# Tuning a nanobody against a bacterial Trp repressor homolog

The starting design is a 113-residue nanobody that sits against a mostly helical patch of its target, a bacterial Trp operon repressor homolog. Every structure and outcome here is computed, and none has been checked by experiment.

Target sequence: MEFFMKHTWKLFLDLCLSAKNTDELSKVLDCFLTIEEKNDIADRYLIIKSLLDEKQTQRDIAETLNVSIAKITRGSNALKIIDPKLKSFLEKNMV

Starting nanobody: EVQLVESGGGVVQPGGSLRLSCVASRIDVEYSIIAWYRQTPGNQRDWLATITGDGRKNYADSVKGRFTVSRDNAKNTVYLQMNSLRPEDTALYYCRDFLGNYWGQGTLVTVSS

Modelled complex:
């Protein structure tokens, strides 16, 4: 089970990397994600960005972005355990 | 630096309508999260509505159905259409660039008979 899921997940990642630009990647992802799933990913992006910037309180994020405290807490916990290189990458590349 | 300028406030009777404008400079509202708030004397600012870059809109329960947020990318402007105004809507109204945490100076709305 775990080996099979890791293999298939890698196949998916390789497919994403084969896209030549954002438009192609978007079309690829349209085959795999519902509108709701895309919205969830977009929310997670904004939560992570806001938490990394440290310019807003968690209450402020929840209210203004209309996201649950649970989603914000999950994002905060994820940021506590990531590798410092990944954190630096996110800080540099998220807009 | 980023500047936001609100306009369109004024005095209206209960049941009336106003449209507020938030003109932005040095950011593109198309790629920003712009939100509206209001403040009465002695109180904290209350969140009212948000529009994201992809056009998603969210509203506080107190104004849902009466207020509508919208955007004109060509004019780099976000609007708050306020209908069915009530005396309790009397406040100083602000727009905000959420991620940058920049605020406008506010525009006053007075709803009185």

Residues are numbered sequentially along each chain, not by an antibody scheme. In the nanobody's CDR3 loop, Phe98 lies among target residues Gln56, Asp60, Ile61, Thr64 and Leu65, while Arg96 forms a salt bridge with target Asp60. CDR2 spans the target from Asp43 to Asn66, and Ile33 in CDR1 meets target Leu46 and Leu65. From the framework, Tyr37 hydrogen-bonds to target Thr64, and Trp47 rests against target Glu63 and Thr64.

Each variant mutates the reference, meaning the best nanobody so far, and is compared with it.

## 1. Asn58→Ala + Arg96→Lys + Phe98→Met

Q: Asn58 in CDR2 hydrogen-bonds to target Asn66, Arg96 pairs with target Asp60, and Phe98 nestles beside target Ile61. Would these mutations be a gain or a loss for predicted binding?

A: A large loss. The variant finds no reliable placement on the target. Alanine cannot make the side-chain hydrogen bond, lysine reshapes the positive charge, and methionine has no ring, but their effects cannot be separated here.

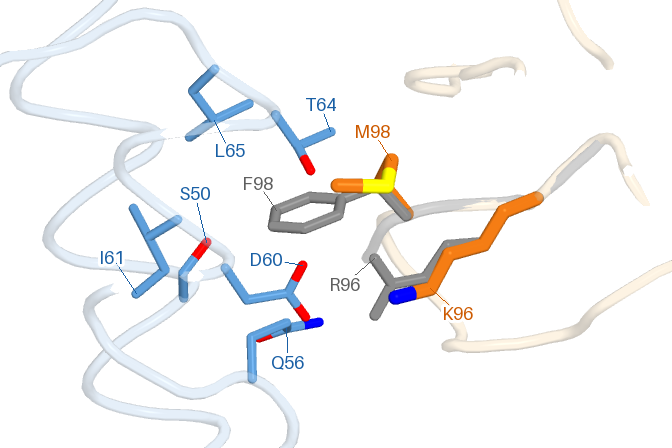
Phe98→Met and Arg96→Lys are overlaid on the reference pose near target Asp60 and Ile61, with old side chains gray, new ones orange and target residues blue. Only one of the repeated predictions is pictured each time, with dashes for its possible hydrogen bonds; only those that persist from model to model count as bonds in the text.

## 2. Ile33→Val

Q: Ile33 in CDR1 leans on target Leu46 and Leu65. What is valine likely to do to predicted binding?

A: Likely enhance it, and this variant becomes the reference. Val33 keeps only the Leu46 contact, but the nanobody's Leu99 now reaches target Leu46 too. Trimming one carbon may let the loops settle more comfortably around that leucine.

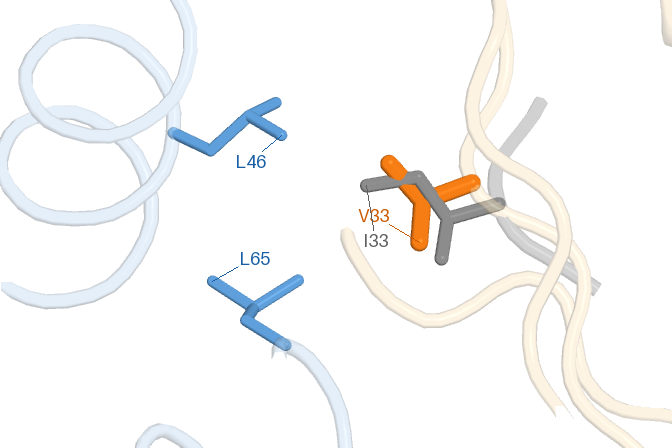
Ile33→Val is shown with target Leu46 and Leu65.

## 3. Phe98→Gln

Q: Phe98 fits against target Gln56, Asp60, Ile61, Thr64 and Leu65, and its backbone hydrogen-bonds to Gln56. How does glutamine affect modelled recognition of the target?

A: Recognition suffers badly, with no convincing bound arrangement. A flexible, polar side chain is probably a poor substitute for a broad ring covering isoleucine and leucine.

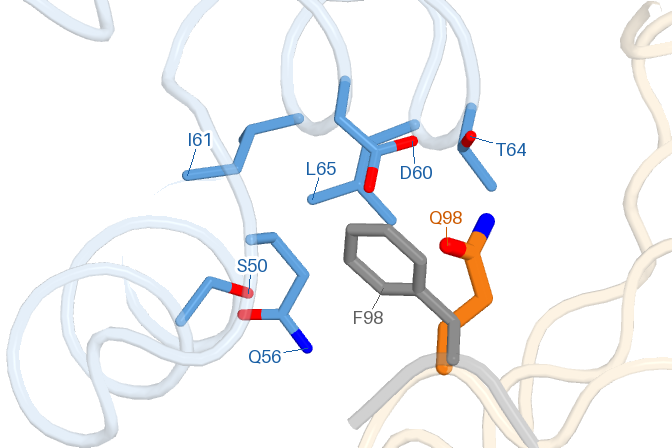
Phe98→Gln is overlaid on the reference pose among target Gln56, Ile61 and Leu65.

## 4. Asp54→Leu + Arg96→Leu + Phe98→His

Q: Asp54 in CDR2 grazes target Asn39 and Ala42, while Arg96 and Phe98 both meet target Asp60. Does this variant retain less predicted affinity than the reference?

A: Yes, far less, and its position is uncertain. Leu96 cannot form a salt bridge, and histidine is smaller and more polar than phenylalanine. Either could matter, as could the mutation at 54.

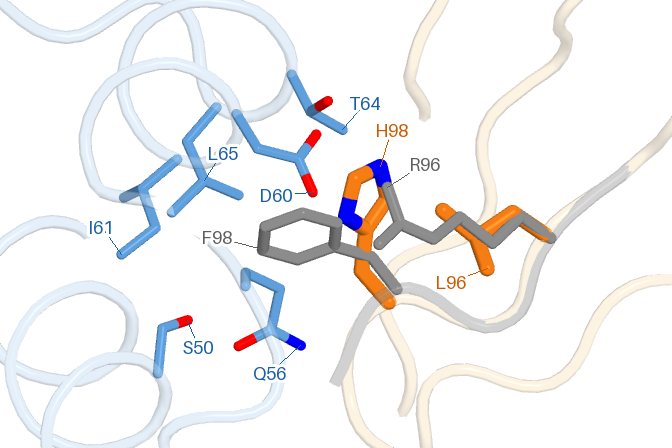
Phe98→His and Arg96→Leu are overlaid on the reference pose near target Asp60 and Thr64.

## 5. Phe98→Ile

Q: The Phe98 ring covers target Ile61 and Leu65. Would another hydrophobic residue, isoleucine, be a gain or a loss for computed binding?

A: A large loss, leaving no trustworthy pose. Hydrophobicity alone seems insufficient. Isoleucine branches near the backbone and lacks the ring's reach and flat face.

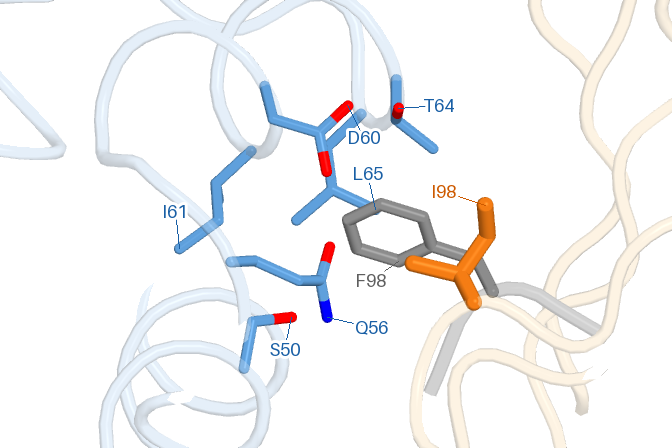
Phe98→Ile is shown with target Ile61, Thr64 and Leu65.

## 6. Phe98→Trp

Q: Phe98 also borders the polar target residues Gln56 and Asp60. What is tryptophan likely to do to predicted binding?

A: Likely nothing much, so the reference stays. Trp98 keeps the old contacts, reaches target Ser50 and hydrogen-bonds to Asp60. The nanobody's Thr50 also settles against target Thr64, but its Asn101 lets go of target Lys55. These gains and losses may cancel.

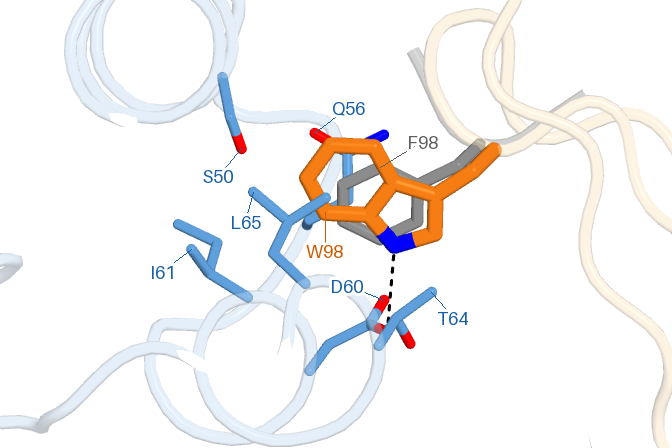
Phe98→Trp is shown with target Ser50, Asp60 and Ile61.

## 7. Thr52→Arg

Q: Thr52 in CDR2 only brushes target Leu46. How does arginine affect modelled recognition?

A: Recognition looks essentially the same, and the mutation is not kept. Arg52 forms a salt bridge with target Asp43 and a hydrogen bond to the backbone of target Leu65, while the nanobody's Asn58 loses its hydrogen bond to target Asn66. The nanobody's Arg56 already pairs with Asp43, so another positive charge may add little.

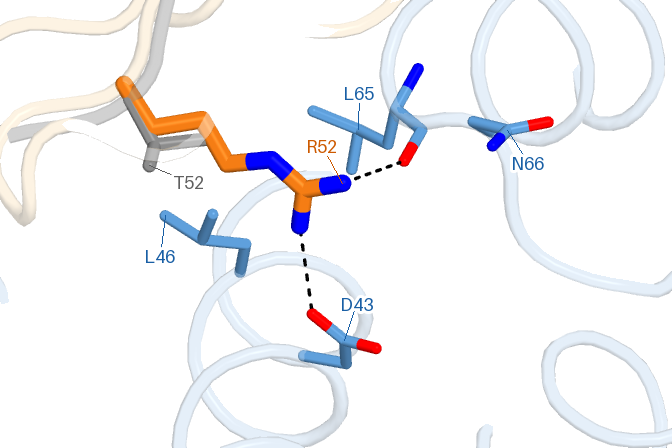
Thr52→Arg is shown with target Asp43, Leu65 and Asn66.

## 8. Val33→Pro

Q: Val33 rests against target Leu46. Does the proline variant retain less predicted affinity than the reference?

A: No, it retains about the same, and valine stays. Pro33 touches target Leu46 and Leu65, as isoleucine did. Since proline matches valine, compactness seems to matter more than whether Leu65 is reached.

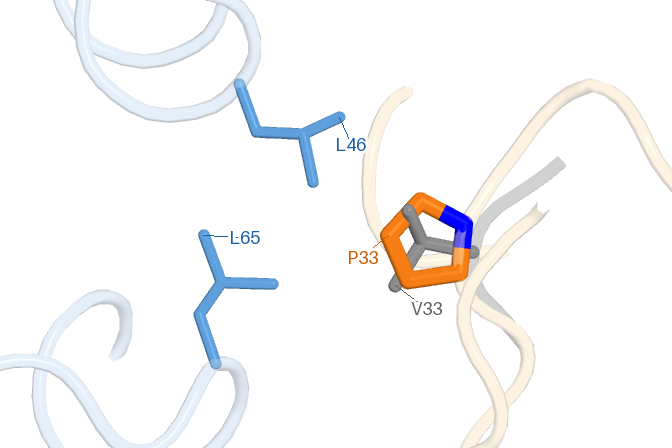
Val33→Pro is shown with target Leu46 and Leu65.

## 9. Arg96→Tyr

Q: Arg96 in CDR3 makes the salt bridge to target Asp60. Would tyrosine be a gain or a loss for predicted binding?

A: A large loss. Tyr96 hydrogen-bonds to target Gln56 instead, and contacts shift along the loop. Phe98 gains target Ser50 but leaves Asp60, while Leu99 and Asn101 lose their hydrogen bonds to target Gln56 and Lys55, respectively. The salt bridge probably helps hold all of CDR3 in position.

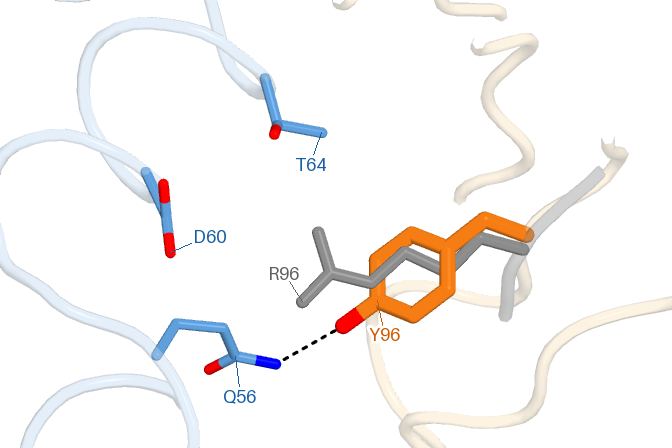
Arg96→Tyr is shown with target Gln56, Asp60 and Thr64.

## 10. Phe98→Leu

Q: Phe98 lies against target Ile61, Thr64 and Leu65. What is leucine, which branches at the same carbon, likely to do to computed binding?

A: Likely diminish it sharply. No dependable complex emerges. With both leucine and isoleucine falling short while tryptophan holds level, the site appears to need a large aromatic surface.

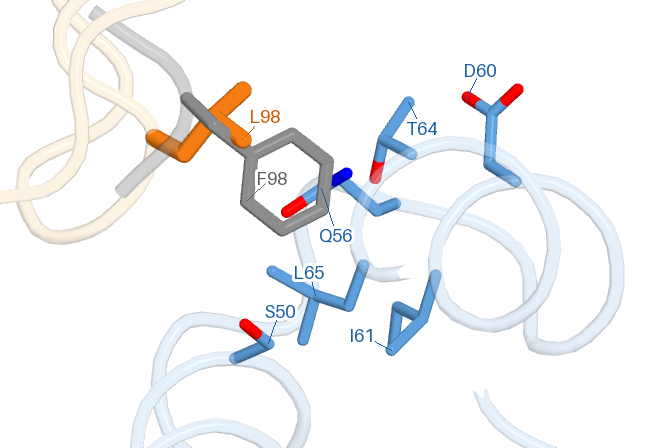
Phe98→Leu is shown with target Ile61, Thr64 and Leu65.

## 11. Val33→Leu + Ala35→Val + Asn101→Glu

Q: In CDR1, Val33 meets target Leu46 and Ala35 skims target Thr64. In CDR3, Asn101 touches target Lys55 and hydrogen-bonds to its backbone. How do these mutations affect modelled recognition?

A: Recognition suffers greatly, and the nanobody has no well-defined seat. The larger CDR1 residues may crowd the interface. Glutamate near a lysine looks attractive on paper, but its own effect is hidden in this combination.

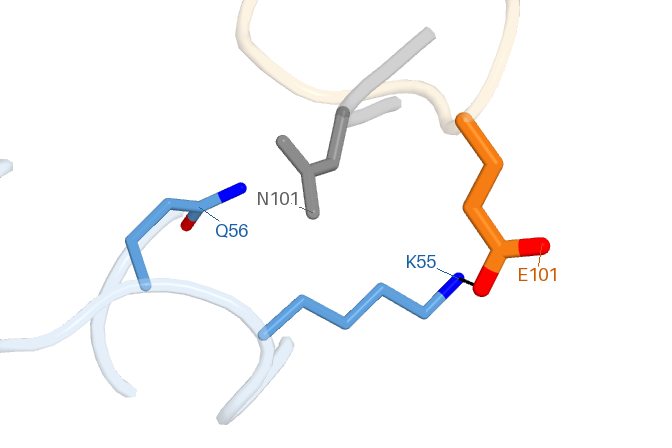
Asn101→Glu is shown with target Lys55 and Gln56.

## 12. Arg56→Gly

Q: The nanobody's Arg56, in CDR2, lies along target Asn39 and forms a salt bridge with target Asp43. Does the glycine variant retain less predicted affinity?

A: Yes, it retains less. Gly56 makes no lasting contact, and the nanobody's Leu99 slips off target Leu46. The cost is smaller than for Arg96→Tyr, suggesting that this salt bridge plays a supporting role. Glycine may also loosen the loop.

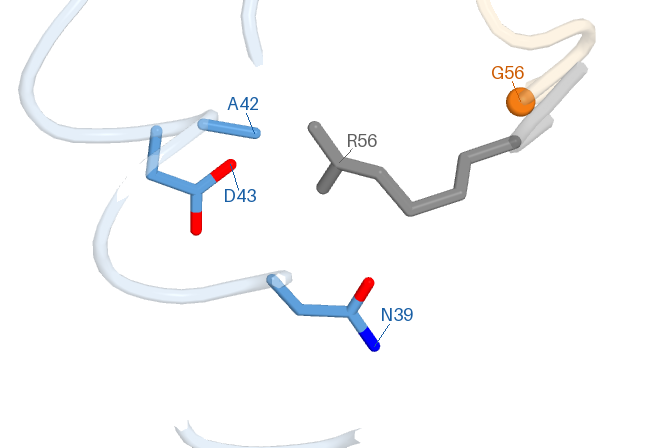
Arg56→Gly is shown with target Asn39, Ala42 and Asp43.

## 13. Val33→Met + Thr50→Asn + Asn58→His

Q: Val33 touches target Leu46. In CDR2, Thr50 hydrogen-bonds to the backbone of target Thr64, and Asn58 to target Asn66. Would these mutations be a gain or a loss for predicted binding?

A: A large loss, without a credible docked structure. Each replacement is bigger than the original, so crowding is plausible, though no single mutation can be blamed.

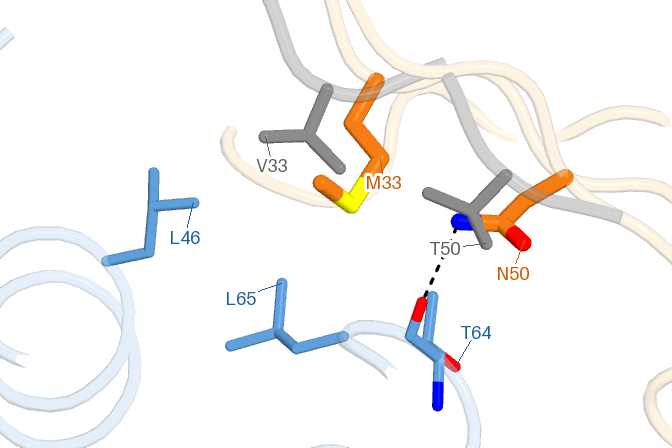
Val33→Met and Thr50→Asn are shown with target Leu46, Thr64 and Leu65.

## 14. Thr50→Ser + Arg96→Ile + Phe98→Leu

Q: Thr50 bonds to the target's Thr64 backbone, Arg96 pairs with target Asp60, and Phe98 covers target Ile61. What is this combination likely to do to computed binding?

A: Likely diminish it severely, and the pose is unresolved. Phe98→Leu does comparable damage alone, and Ile96 gives up the salt bridge too. That leaves little to learn about serine, which preserves threonine's hydroxyl.

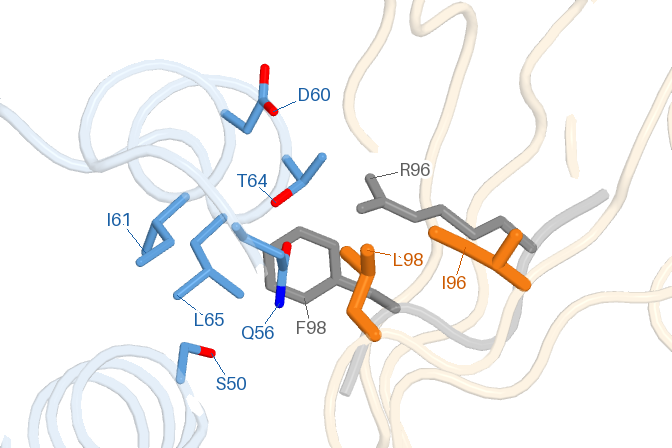
Phe98→Leu and Arg96→Ile are shown with target Asp60, Ile61 and Leu65.

## 15. Thr52→Phe + Phe98→Leu + Asn101→Ser

Q: Thr52 grazes target Leu46, Phe98 sits beside target Ile61, and Asn101 holds the backbone of target Lys55. How do these mutations affect modelled recognition?

A: Recognition suffers heavily, with no reliable binding geometry. Leucine at 98 is probably explanation enough. The other mutations do not rescue it, but that does not show they are harmful.

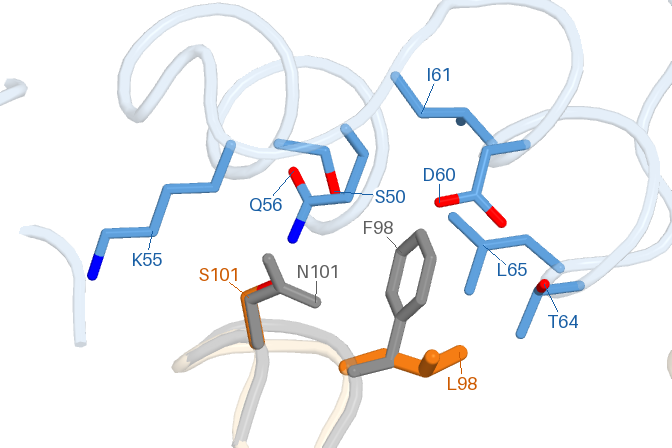
Phe98→Leu and Asn101→Ser are overlaid on the reference pose near target Lys55, Gln56 and Ile61.

## 16. Asp54→Glu + Phe98→Trp + Leu99→Val

Q: Asp54 brushes target Asn39 and Ala42, and Phe98 occupies the site around target Ile61. Leu99 touches target Leu46, and its backbone bonds to target Gln56. Does this variant retain less predicted affinity?

A: No, it holds more, and it becomes the reference. Trp98 keeps its backbone bond to target Gln56 and adds a hydrogen bond to Asp60. Val99 meets target Lys49, giving up the old leucine's contacts. Glu54 only skims target Ala42, while the nanobody's Arg56 gains a hydrogen bond to target Asn39.

Tryptophan alone made little difference, so the gain presumably involves the other mutations. A smaller neighbor might help accommodate the larger ring.

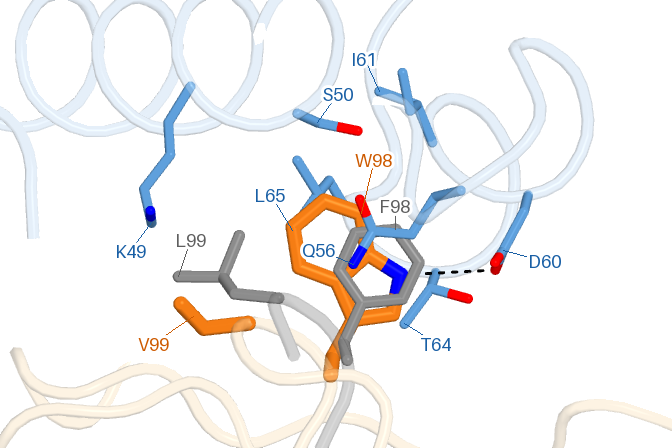
Phe98→Trp and Leu99→Val are shown with target Lys49, Gln56 and Asp60.

## 17. Thr52→His + Asn58→Leu + Asn101→Ser

Q: Thr52 now has no persistent contact, Asn58 hydrogen-bonds to target Asn66, and Asn101 to the backbone of target Lys55. Would these mutations be a gain or a loss for predicted binding?

A: A gain, and all are kept. Leu58 trades the hydrogen bond for packing against target Leu65 and Asn66. His52 lightly touches target Asp43, Leu46 and Leu65, and Ser101 grazes target Lys55 and Gln56. Elsewhere in the nanobody, Trp98 reaches target Ser50, Val99 forms a backbone bond to target Gln56, and Arg56 loses its bond to target Asn39.

Better coverage of Leu65 and a snugger CDR3 may explain the gain, but no mutation is isolated.

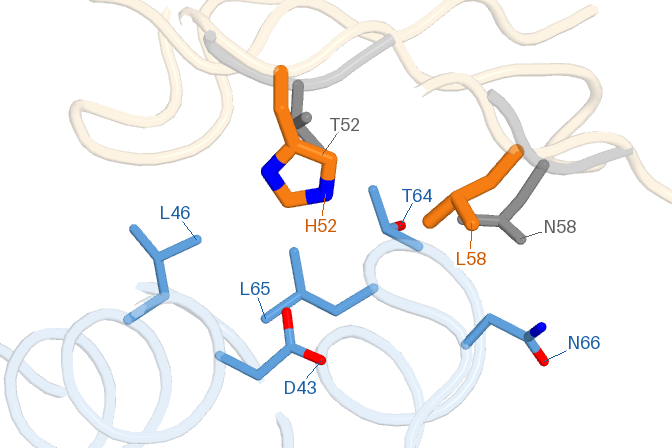
Asn58→Leu and Thr52→His are shown with target Leu46, Leu65 and Asn66.

## The resulting design

Variant 17 is the best overall, with a confidently modelled interface and far better predicted binding than the start. It carries Ile33→Val + Thr52→His + Asp54→Glu + Asn58→Leu + Phe98→Trp + Leu99→Val + Asn101→Ser.

Final nanobody: EVQLVESGGGVVQPGGSLRLSCVASRIDVEYSVIAWYRQTPGNQRDWLATIHGEGRKLYADSVKGRFTVSRDNAKNTVYLQMNSLRPEDTALYYCRDWVGSYWGQGTLVTVSS

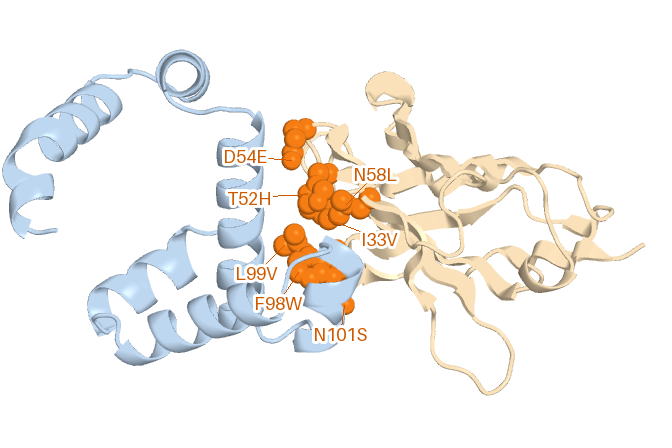
The final complex shows the target in pale blue, the nanobody in pale orange and the side chains that differ from the start as orange spheres.

## What this target wants

Above all, the predictions favor a large aromatic residue at nanobody position 98, covering target Ile61, Thr64 and Leu65, and arginine at 96, paired with target Asp60. Arginine at 56 adds support at target Asp43, and a compact valine or proline at 33 suits target Leu46.

The nanobody's Tyr37, Trp47 and Thr50 surround target Thr64 in both the starting and final models, though none is tested alone. Leucine at 58 and valine at 99 fit the best design, with evidence only from combinations.

The predictions argue against putting aliphatic or small polar residues at 98, removing either salt bridge, and, more tentatively, adding bulk at 33. They also caution against chasing polar contacts for their own sake: an extra salt bridge from position 52 brings no clear benefit, and the best design does without the original hydrogen bond to target Asn66.